# Side-chain swaps in a nanobody against a Porphyromonas DUF4248 protein

The starting design was a nanobody that sat against a largely helical face of the DUF4248 domain-containing protein from Porphyromonas, touching it with all three CDR loops.

Target sequence: MLSTSDLRLLEEIKSWEPLKGDLSGIVPVKQVALQYYPDYHPQSASRALRMSIKSYPLLSHALSLVGWTSPKRNFTPRQTAVLAHYLGTP

Starting nanobody: EVQLLESGGGLVQPGGSLRLSCAASGFTFSKYDMSWVRQAPGKGPEWVSGIDYDGITTLYAASVKGRFTISRDNSKNTLYLQMNSLRAEDTAVYYCAREPRNIRDRGENPRGQGTLVTVSS

Predicted complex (target, then binder):
Amino acid sequence: MLSTSDLRLLEEIKSWEPLKGDLSGIVPVKQVALQYYPDYHPQSASRALRMSIKSYPLLSHALSLVGWTSPKRNFTPRQTAVLAHYLGTP
Amino acid sequence: EVQLLESGGGLVQPGGSLRLSCAASGFTFSKYDMSWVRQAPGKGPEWVSGIDYDGITTLYAASVKGRFTISRDNSKNTLYLQMNSLRAEDTAVYYCAREPRNIRDRGENPRGQGTLVTVSS
């Protein structure tokens, strides 16, 4: 059951801007990770982004509320909006 | 210069309560998510609780949920942790930590010197 604070967070997320350009729409985690870690190999970038999410529980929690968990290979626009809020735009 | 100063630790009996404070300076406190991390003797750091920049969203580790309450007062640049129903396994040095606002800031995750909490009969 979602808490009152979770419901408020979900409402706030609606106003957050998703990533733009080549990262608009449904995008692979690896593609987003390369934008955040442009000097990394794709596998290493994906691993680094996943570790950044894991090590930031408020980010992990917000992502889980909008349907993203660690095994998933893609982000939706709402999920990229969450990334941009906590990690900044690439 | 970013500074975080924890206080409020001490010796308490099991079942007791303590309230920790963290005084923040050198940055705009109200723009940052904050967390509490603890480190028991001989163990690695363990995340305890986190709070959003405006104080509305809070999260807790399973081990402390229902017993600890994180809060902040942005007008006083202060983070708090109310610890109730303390147990021996809560014995640790407690640190407040500033979360990054940007992935480029991750190399600068300041935390204070910590405050010791000892739960013992």

Numbering runs sequentially along each chain and follows no antibody scheme. The structures were models, and computation, with no measurement, decided whether each swap strengthened, weakened or maintained binding.

In the middle of the site, the binder's Asp33, Trp47, Leu59, Glu99 and Pro100 gathered around the target's Tyr56, Pro57, Leu58 and His61. On one flank, CDR2 placed Ile56 against target Arg8 and Asp54 near target Glu12. On the other, CDR3 set Ile103 among target Tyr36, Tyr37 and Leu87, while Arg104 hydrogen-bonded to the backbone of target Thr89. Each mutant was built on, and compared with, the best design so far, the incumbent.

## Leu59Met

Leu59 in CDR2, which rested against target Pro57, Leu58 and His61, became methionine. The mutant ranked far worse than the start. Methionine reached the same three residues, so the contacts did not explain the drop; perhaps branched leucine fitted this surface better than a flexible, unbranched chain.

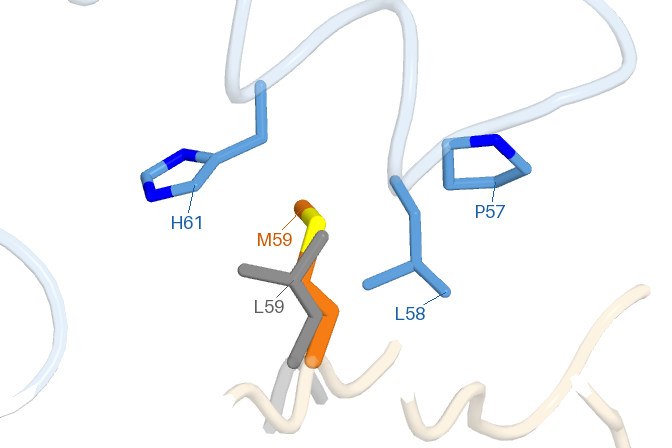
Leu59Met, with the old side chain in gray, the new one in orange, and target Pro57, Leu58 and His61 in blue. Each close-up shows one of several predicted models, with close polar atoms joined by dashes; the discussion ignores those that don't recur across predictions.

## Asp52Ser

Serine replaced Asp52, a CDR2 residue that only grazed target Leu58. The swap was predicted to be advantageous, and this mutant became the incumbent. Serine made equally little contact, but binder Thr57 now lay against Leu58, and binder Asp33 and Pro100 against target Tyr56. Removing a charge beside a hydrophobic patch may have let the neighbors settle closer.

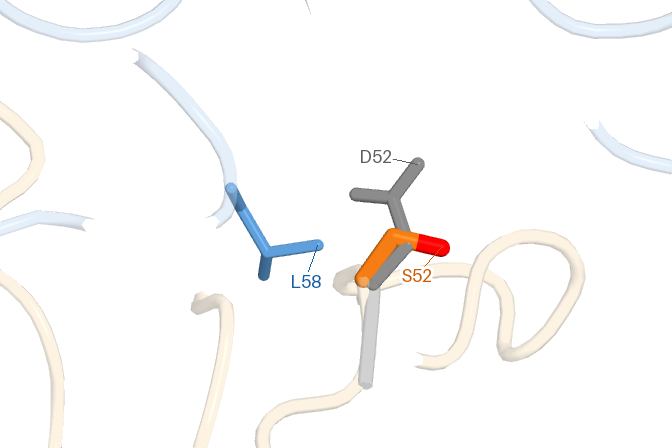
Asp52Ser beside target Leu58.

## Asp33Phe and Leu59Gln

This mutant put phenylalanine at Asp33 in CDR1, which hydrogen-bonded to target Tyr56 and leaned on both it and Leu58, and glutamine at Leu59, over target Pro57, Leu58 and His61. Predicted binding was far weaker. The complex could not be modelled reliably, so either the loss of a hydrogen-bond partner or the polar amide could have been responsible.

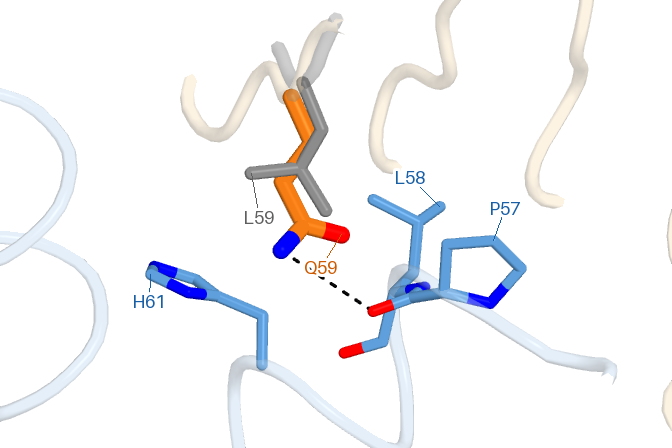
Leu59Gln with target Pro57, Leu58 and His61.

## Ile51Trp and Leu59Tyr

Two CDR2 residues became aromatic: Ile51, at the fringe of target Leu58, and Leu59, on the patch of Pro57, Leu58 and His61. Together the swaps were predicted to be very damaging. No dependable pose emerged. Crowding was a plausible cause, though this pair could not show which ring mattered.

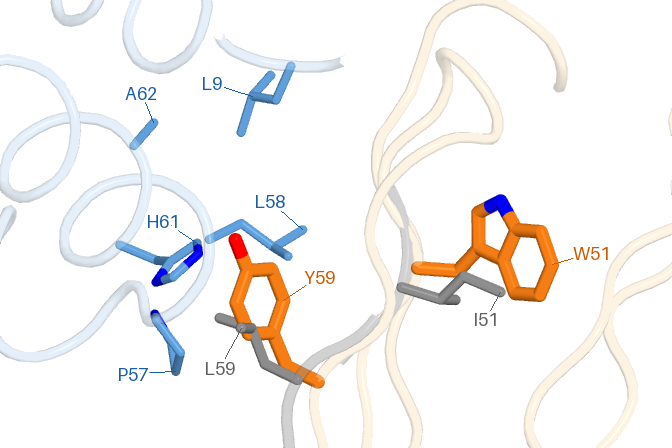
Ile51Trp and Leu59Tyr with target Leu9, Pro57, Leu58, His61 and Ala62.

## Pro100Leu

Pro100 in CDR3 touched target Tyr56 and hydrogen-bonded to it through the backbone. With leucine there, the design ranked worse. The hydrogen bond disappeared, and leucine only brushed target Tyr56 and Tyr86. Binder Ile56 gained contact with target Ser5, while binder Arg106 left target Ser52. The larger side chain may have nudged the loop out of place.

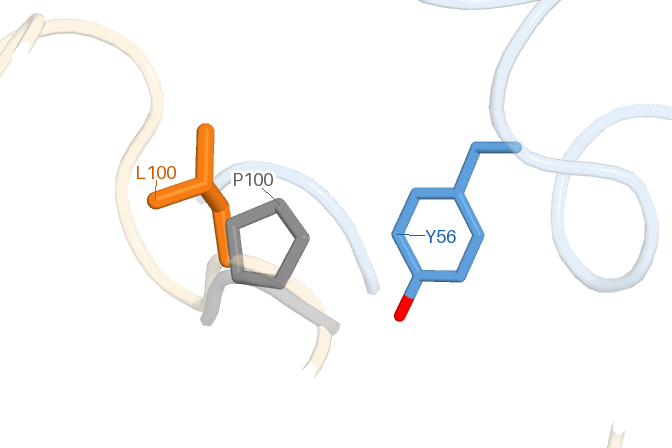
Pro100Leu next to target Tyr56.

## Leu59Tyr

Here tyrosine was the only swap, replacing the leucine that covered target Pro57, Leu58 and His61. It was predicted to weaken binding greatly, and the binder could not be placed with confidence. Tyrosine was thus enough to do harm without Ile51Trp, whose own effect remained unknown.

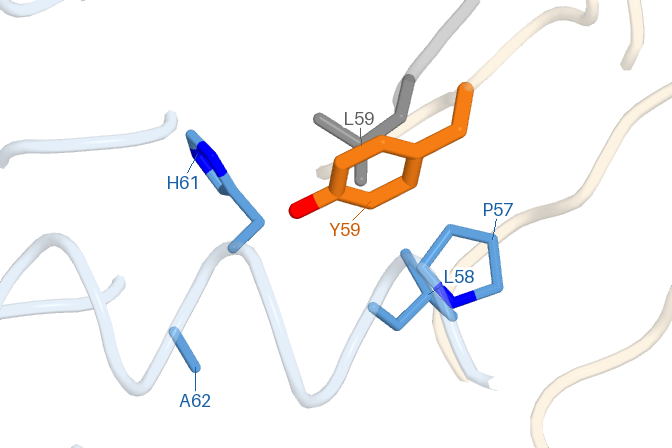
Leu59Tyr among target Pro57, Leu58, His61 and Ala62.

## Pro100Ala

Alanine took the place of Pro100, with its packing and backbone hydrogen bond to target Tyr56. Predicted binding was stronger, and the swap joined Asp52Ser in the incumbent. Like leucine, alanine lost the bond and scarcely reached target Tyr56 and Tyr86, so that loss could not explain the difference between them. Binder Arg106 moved from target Ser52 onto Tyr56, suggesting that a small residue gave CDR3 room to rearrange.

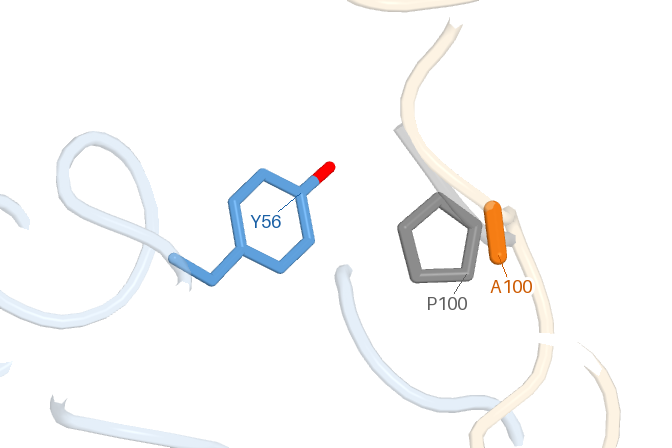
Pro100Ala next to target Tyr56.

## Arg106Leu

Arg106 in CDR3 now lay on target Tyr56 and hydrogen-bonded to the side chain and backbone of target Ser55. Swapping it for leucine was predicted to be harmful. Leucine touched target Ser52 instead; at target Tyr56, binder Ala100 gained a backbone hydrogen bond and Asp33 lost its packing. The likely cost was the bonding to Ser55, which a hydrocarbon side chain cannot supply.

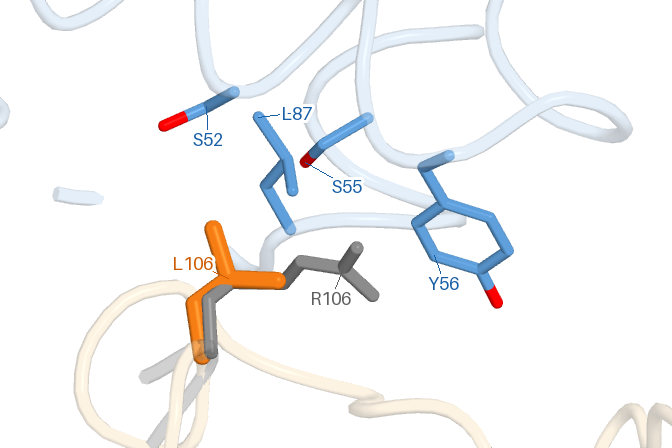
Arg106Leu with target Ser52, Ser55, Tyr56 and Leu87.

## Glu99Ala and Asn102Val

In CDR3, alanine replaced Glu99, which rested on target Tyr56, and valine replaced Asn102, which skimmed target Tyr86 and Leu87. The pair ranked far worse. Alanine still met Tyr56, and valine settled on target Tyr37 and Leu87, but binder Ile103 lost its backbone hydrogen bond with Leu87, and binder Arg106 its bond to the target's Ser55 side chain. Either swap may have distorted the loop.

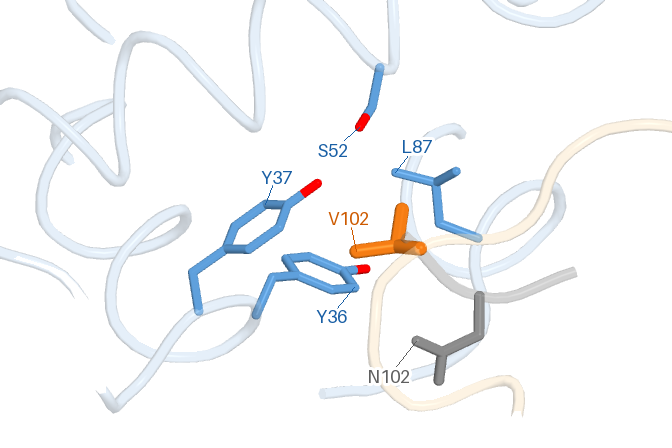
Asn102Val near target Tyr36, Tyr37, Ser52 and Leu87, with the old binder laid onto the new pose.

## Arg101Ile and Ile103Thr

Binder Arg101, only loosely near target Tyr86, Leu87 and Gly88, became isoleucine, while Ile103, nestled among target Tyr36, Tyr37 and Leu87, became threonine. Predicted binding was much weaker. Ile101 formed a backbone hydrogen bond with Gly88; Thr103 kept its neighbors but lost the backbone bond with Leu87. A smaller, more polar residue probably suited that hydrophobic cluster less well, though neither swap was tested alone.

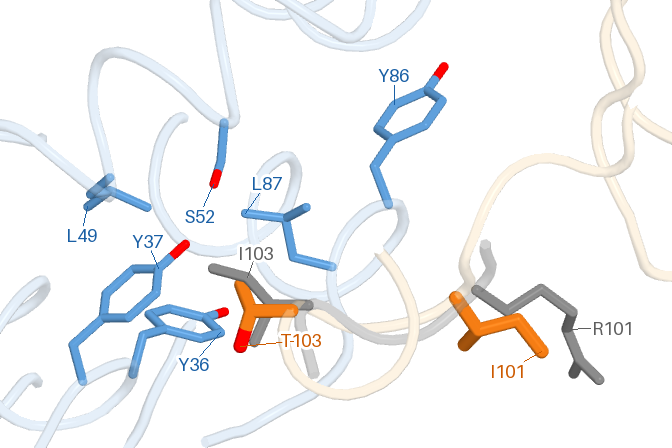
Arg101Ile and Ile103Thr with target residues including Tyr36, Tyr37, Tyr86 and Leu87.

## Arg106Ser

Binder Arg106, which engaged target Ser55 and Tyr56, was shortened to serine. This mutant ranked worse than the incumbent. Serine made no consistent contact with the target. Taken with the leucine result, this suggested that the position needed reach as well as hydrogen-bonding groups.

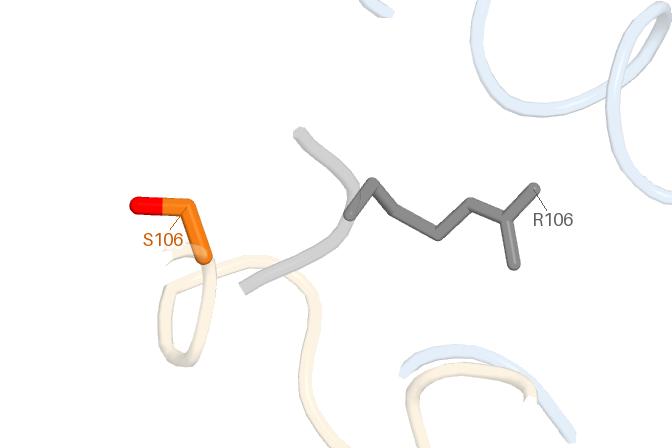
Arg106Ser, with the old binder superposed on the new pose and no target residue near enough to draw.

## Asp33Met and Thr57Leu

Methionine replaced binder Asp33, the hydrogen-bond partner of target Tyr56, and leucine replaced Thr57 in CDR2; both old residues touched target Leu58. The combination was predicted to be highly damaging. There was no trustworthy pose to interpret. Both mutants lacking Asp33 had now fared badly, but each carried a second swap.

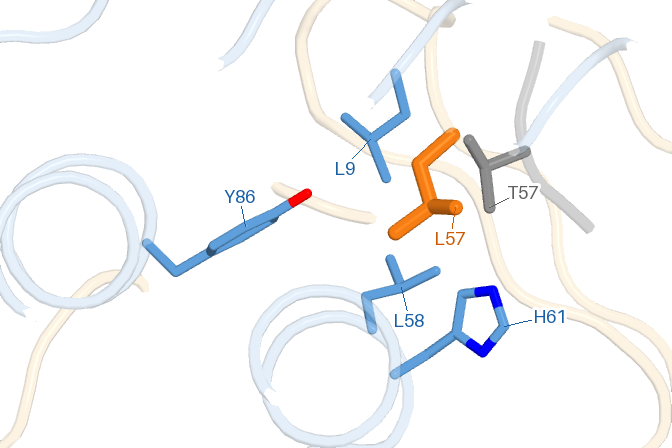
Thr57Leu with target Leu9, Leu58, His61 and Tyr86.

## Leu59His and Arg101Leu

Binder Leu59, on target Pro57, Leu58 and His61, became histidine, and Arg101, at the edge of target Tyr86, Leu87 and Gly88, became leucine. The design ranked far worse. Leu101 stayed peripheral, while histidine held only His61. Binder Thr57 slid from target Leu58 to Leu9, and the Thr58 backbone bonded to target Ser5. Binder Asp33 lost its packing on target Tyr56, and Arg106 a bond to target Ser55. The pattern pointed to histidine displacing CDR2, without proving it.

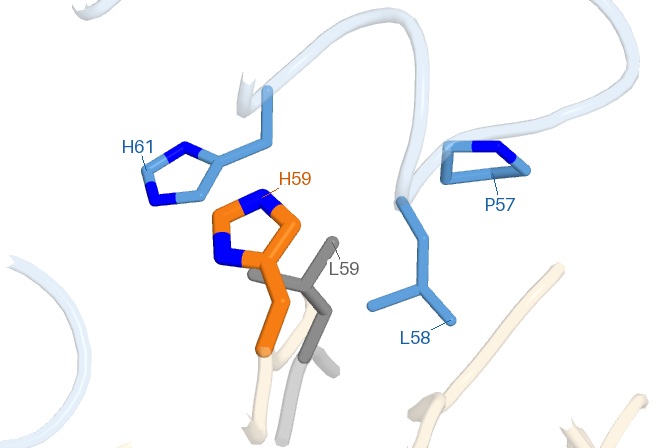
Leu59His facing target Pro57, Leu58 and His61.

## Asp54Asn and Ile56Tyr

In CDR2, Asp54 sat close to the likewise negative target Glu12, and Ile56 touched target Ser5 and Arg8. Changing them to asparagine and tyrosine was predicted to be helpful, and both swaps entered the incumbent. Asn54 made only glancing contact with Glu12, and the binder's new Tyr56 lay against Arg8. Relief of charge repulsion and an aromatic ring beside arginine were both plausible gains, which this mutant could not separate.

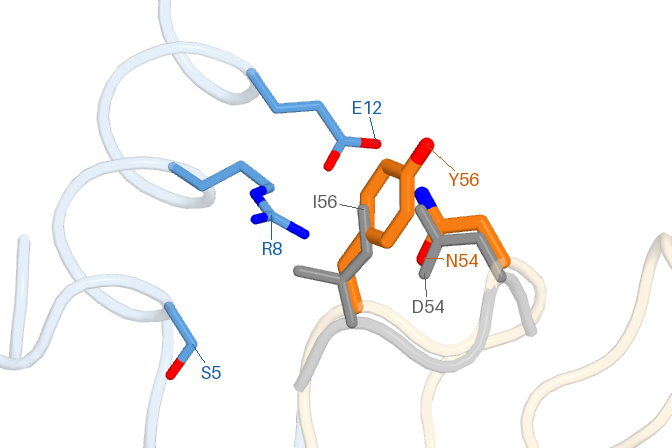
Asp54Asn and Ile56Tyr with target Ser5, Arg8 and Glu12.

## Tyr56Asp

The binder's Tyr56, lying against target Arg8, was swapped for aspartate. The change was predicted to be tolerated, ranking about level, and the incumbent kept its tyrosine. Aspartate stayed against Arg8 and added a salt bridge to it. Charge pairing may have roughly compensated for the lost ring surface.

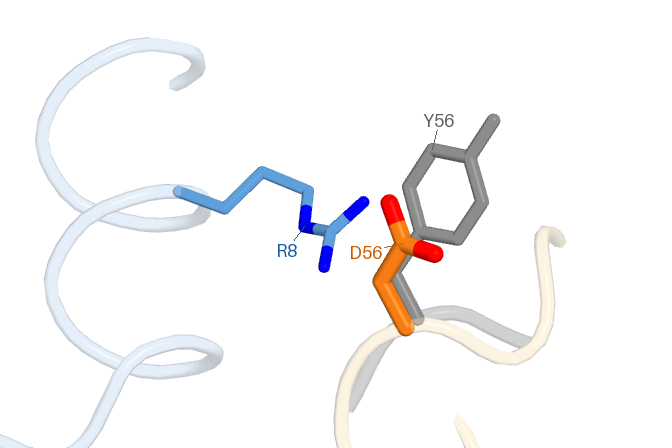
The binder's Tyr56Asp swap beside target Arg8.

## Leu59Tyr on the updated incumbent

Tyrosine again replaced binder Leu59, which still covered target Pro57, Leu58 and His61. Predicted binding was far weaker. This time there was a pose to read: the ring touched Pro57 and His61 but missed Leu58. As in the histidine mutant, binder Thr57 moved to target Leu9 and the Thr58 backbone bonded to target Ser5. Binder Tyr53 also lost a hydrogen bond to target Glu12. The ring seemed to push CDR2 off its seat.

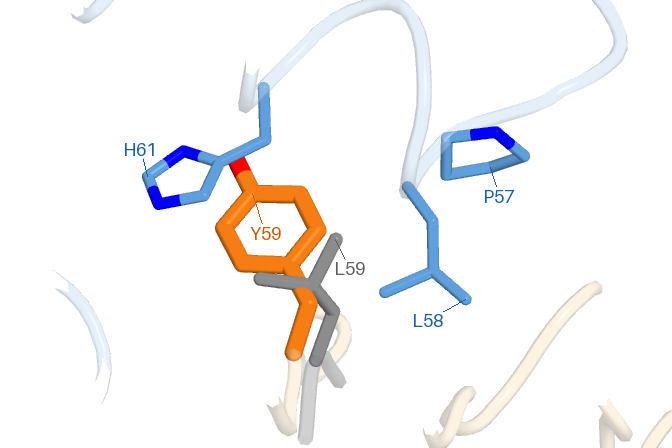
Leu59Tyr against target Pro57, Leu58 and His61.

## Tyr56Lys and Leu59Phe

Lysine replaced the binder's Tyr56 at target Arg8, and phenylalanine replaced Leu59 at target Pro57, Leu58 and His61. The pair was predicted to weaken binding. Lysine hardly engaged target Ser5, Arg8 or Glu12, and phenylalanine traded target Pro57 for Leu9. Binder Thr57 and Thr58 shifted as before, and the hydrogen bonds from Asp33 to target Tyr56 and from Tyr53 to target Glu12 were lost. A positive charge near Arg8, the ring's bulk, or both could have contributed.

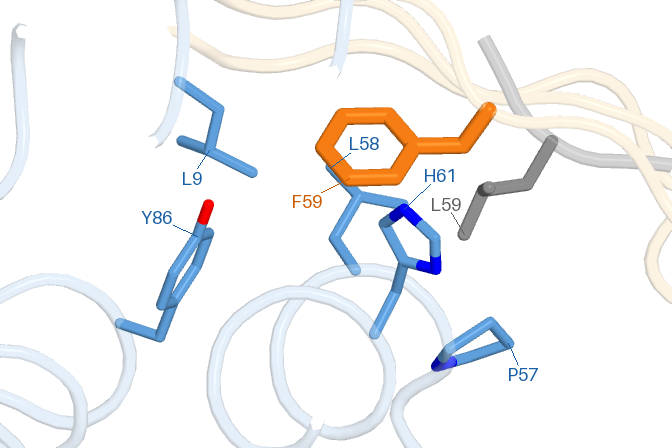
Leu59Phe with target Leu9, Pro57, Leu58, His61 and Tyr86.

## Ile51Asn

Binder Ile51, in marginal contact with target Leu58, became asparagine. The swap was predicted to be harmless but offered no clear gain and was not carried forward. Asparagine remained just as peripheral, while the backbone of binder Tyr56 gained a hydrogen bond to target Ser5. Position 51 apparently contributed little directly to the interface.

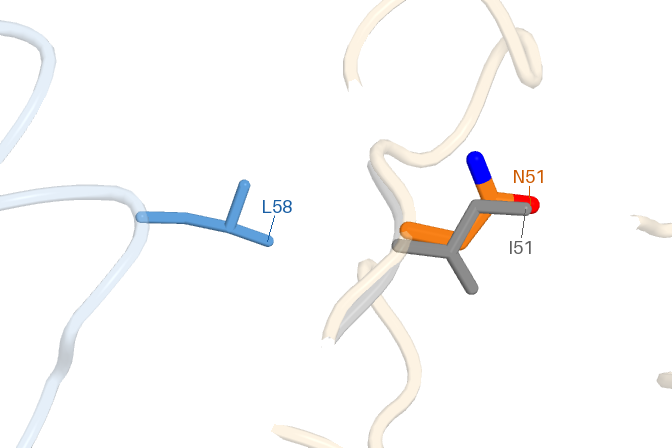
Ile51Asn near target Leu58.

## Ile103Asp

Aspartate replaced binder Ile103, which sat among target Tyr36, Tyr37 and Leu87 and shared a backbone hydrogen bond with Leu87. The mutant ranked far worse. Aspartate hydrogen-bonded to target Tyr37 and Ser52 and still touched Tyr37 and Leu87, but lost Tyr36 and the backbone bond. Binder Tyr53 also let go of target Glu12. The new bonds probably could not repay the cost of putting a charge in a hydrophobic cluster.

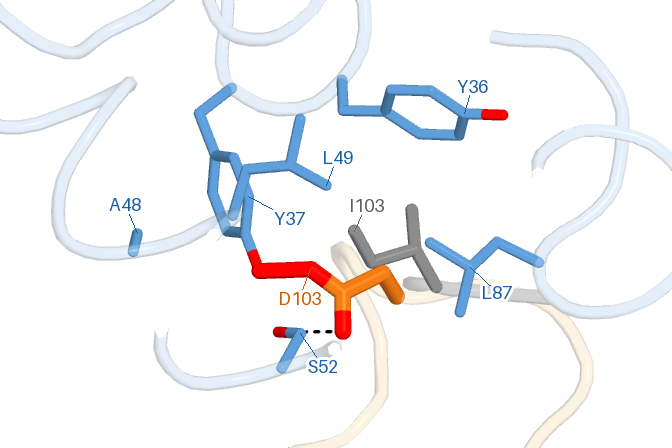
Ile103Asp with target residues including Tyr36, Tyr37, Ser52 and Leu87.

## What this target wants from a binder

The best design combined Asp52Ser, Asp54Asn, Ile56Tyr and Pro100Ala. It ranked far better than the start, and its interface was predicted with confidence.

Final nanobody: EVQLLESGGGLVQPGGSLRLSCAASGFTFSKYDMSWVRQAPGKGPEWVSGISYNGYTTLYAASVKGRFTISRDNSKNTLYLQMNSLRAEDTAVYYCAREARNIRDRGENPRGQGTLVTVSS

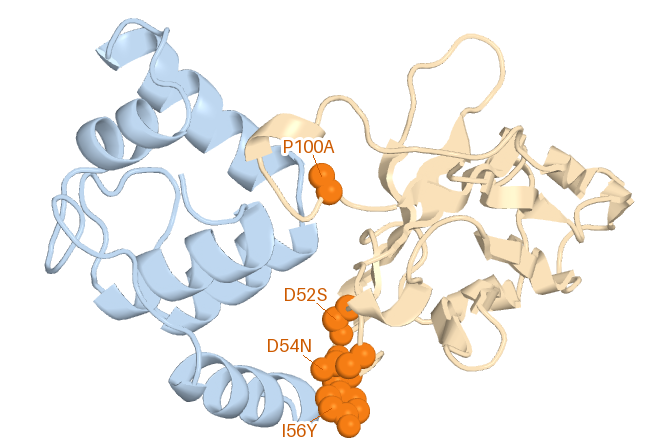
The final complex, with the target in pale blue, the binder in pale orange, and side chains that differ from the start as orange spheres.

The predictions favored two branched hydrophobic anchors on the binder: Leu59 on target Pro57, Leu58 and His61, and Ile103 among target Tyr36, Tyr37 and Leu87, with its backbone bond intact. Between them, they favored a long hydrogen-bond donor, Arg106, reaching target Ser55 and Tyr56. Binder Asp33 probably helped at target Tyr56, though it was never changed alone.

Around those anchors, the predictions preferred small, uncharged residues at binder positions 52 and 100. Opposite target Glu12 and Arg8, they favored neutral Asn54 together with either tyrosine or aspartate at binder position 56.

They argued against replacing Leu59, even with methionine, and against a charge at 103, a bulky residue at 100 or a shorter one at 106. Several mutants gained contacts and still ranked worse, so a new contact counted for little when it came at the expense of the established packing and hydrogen bonds.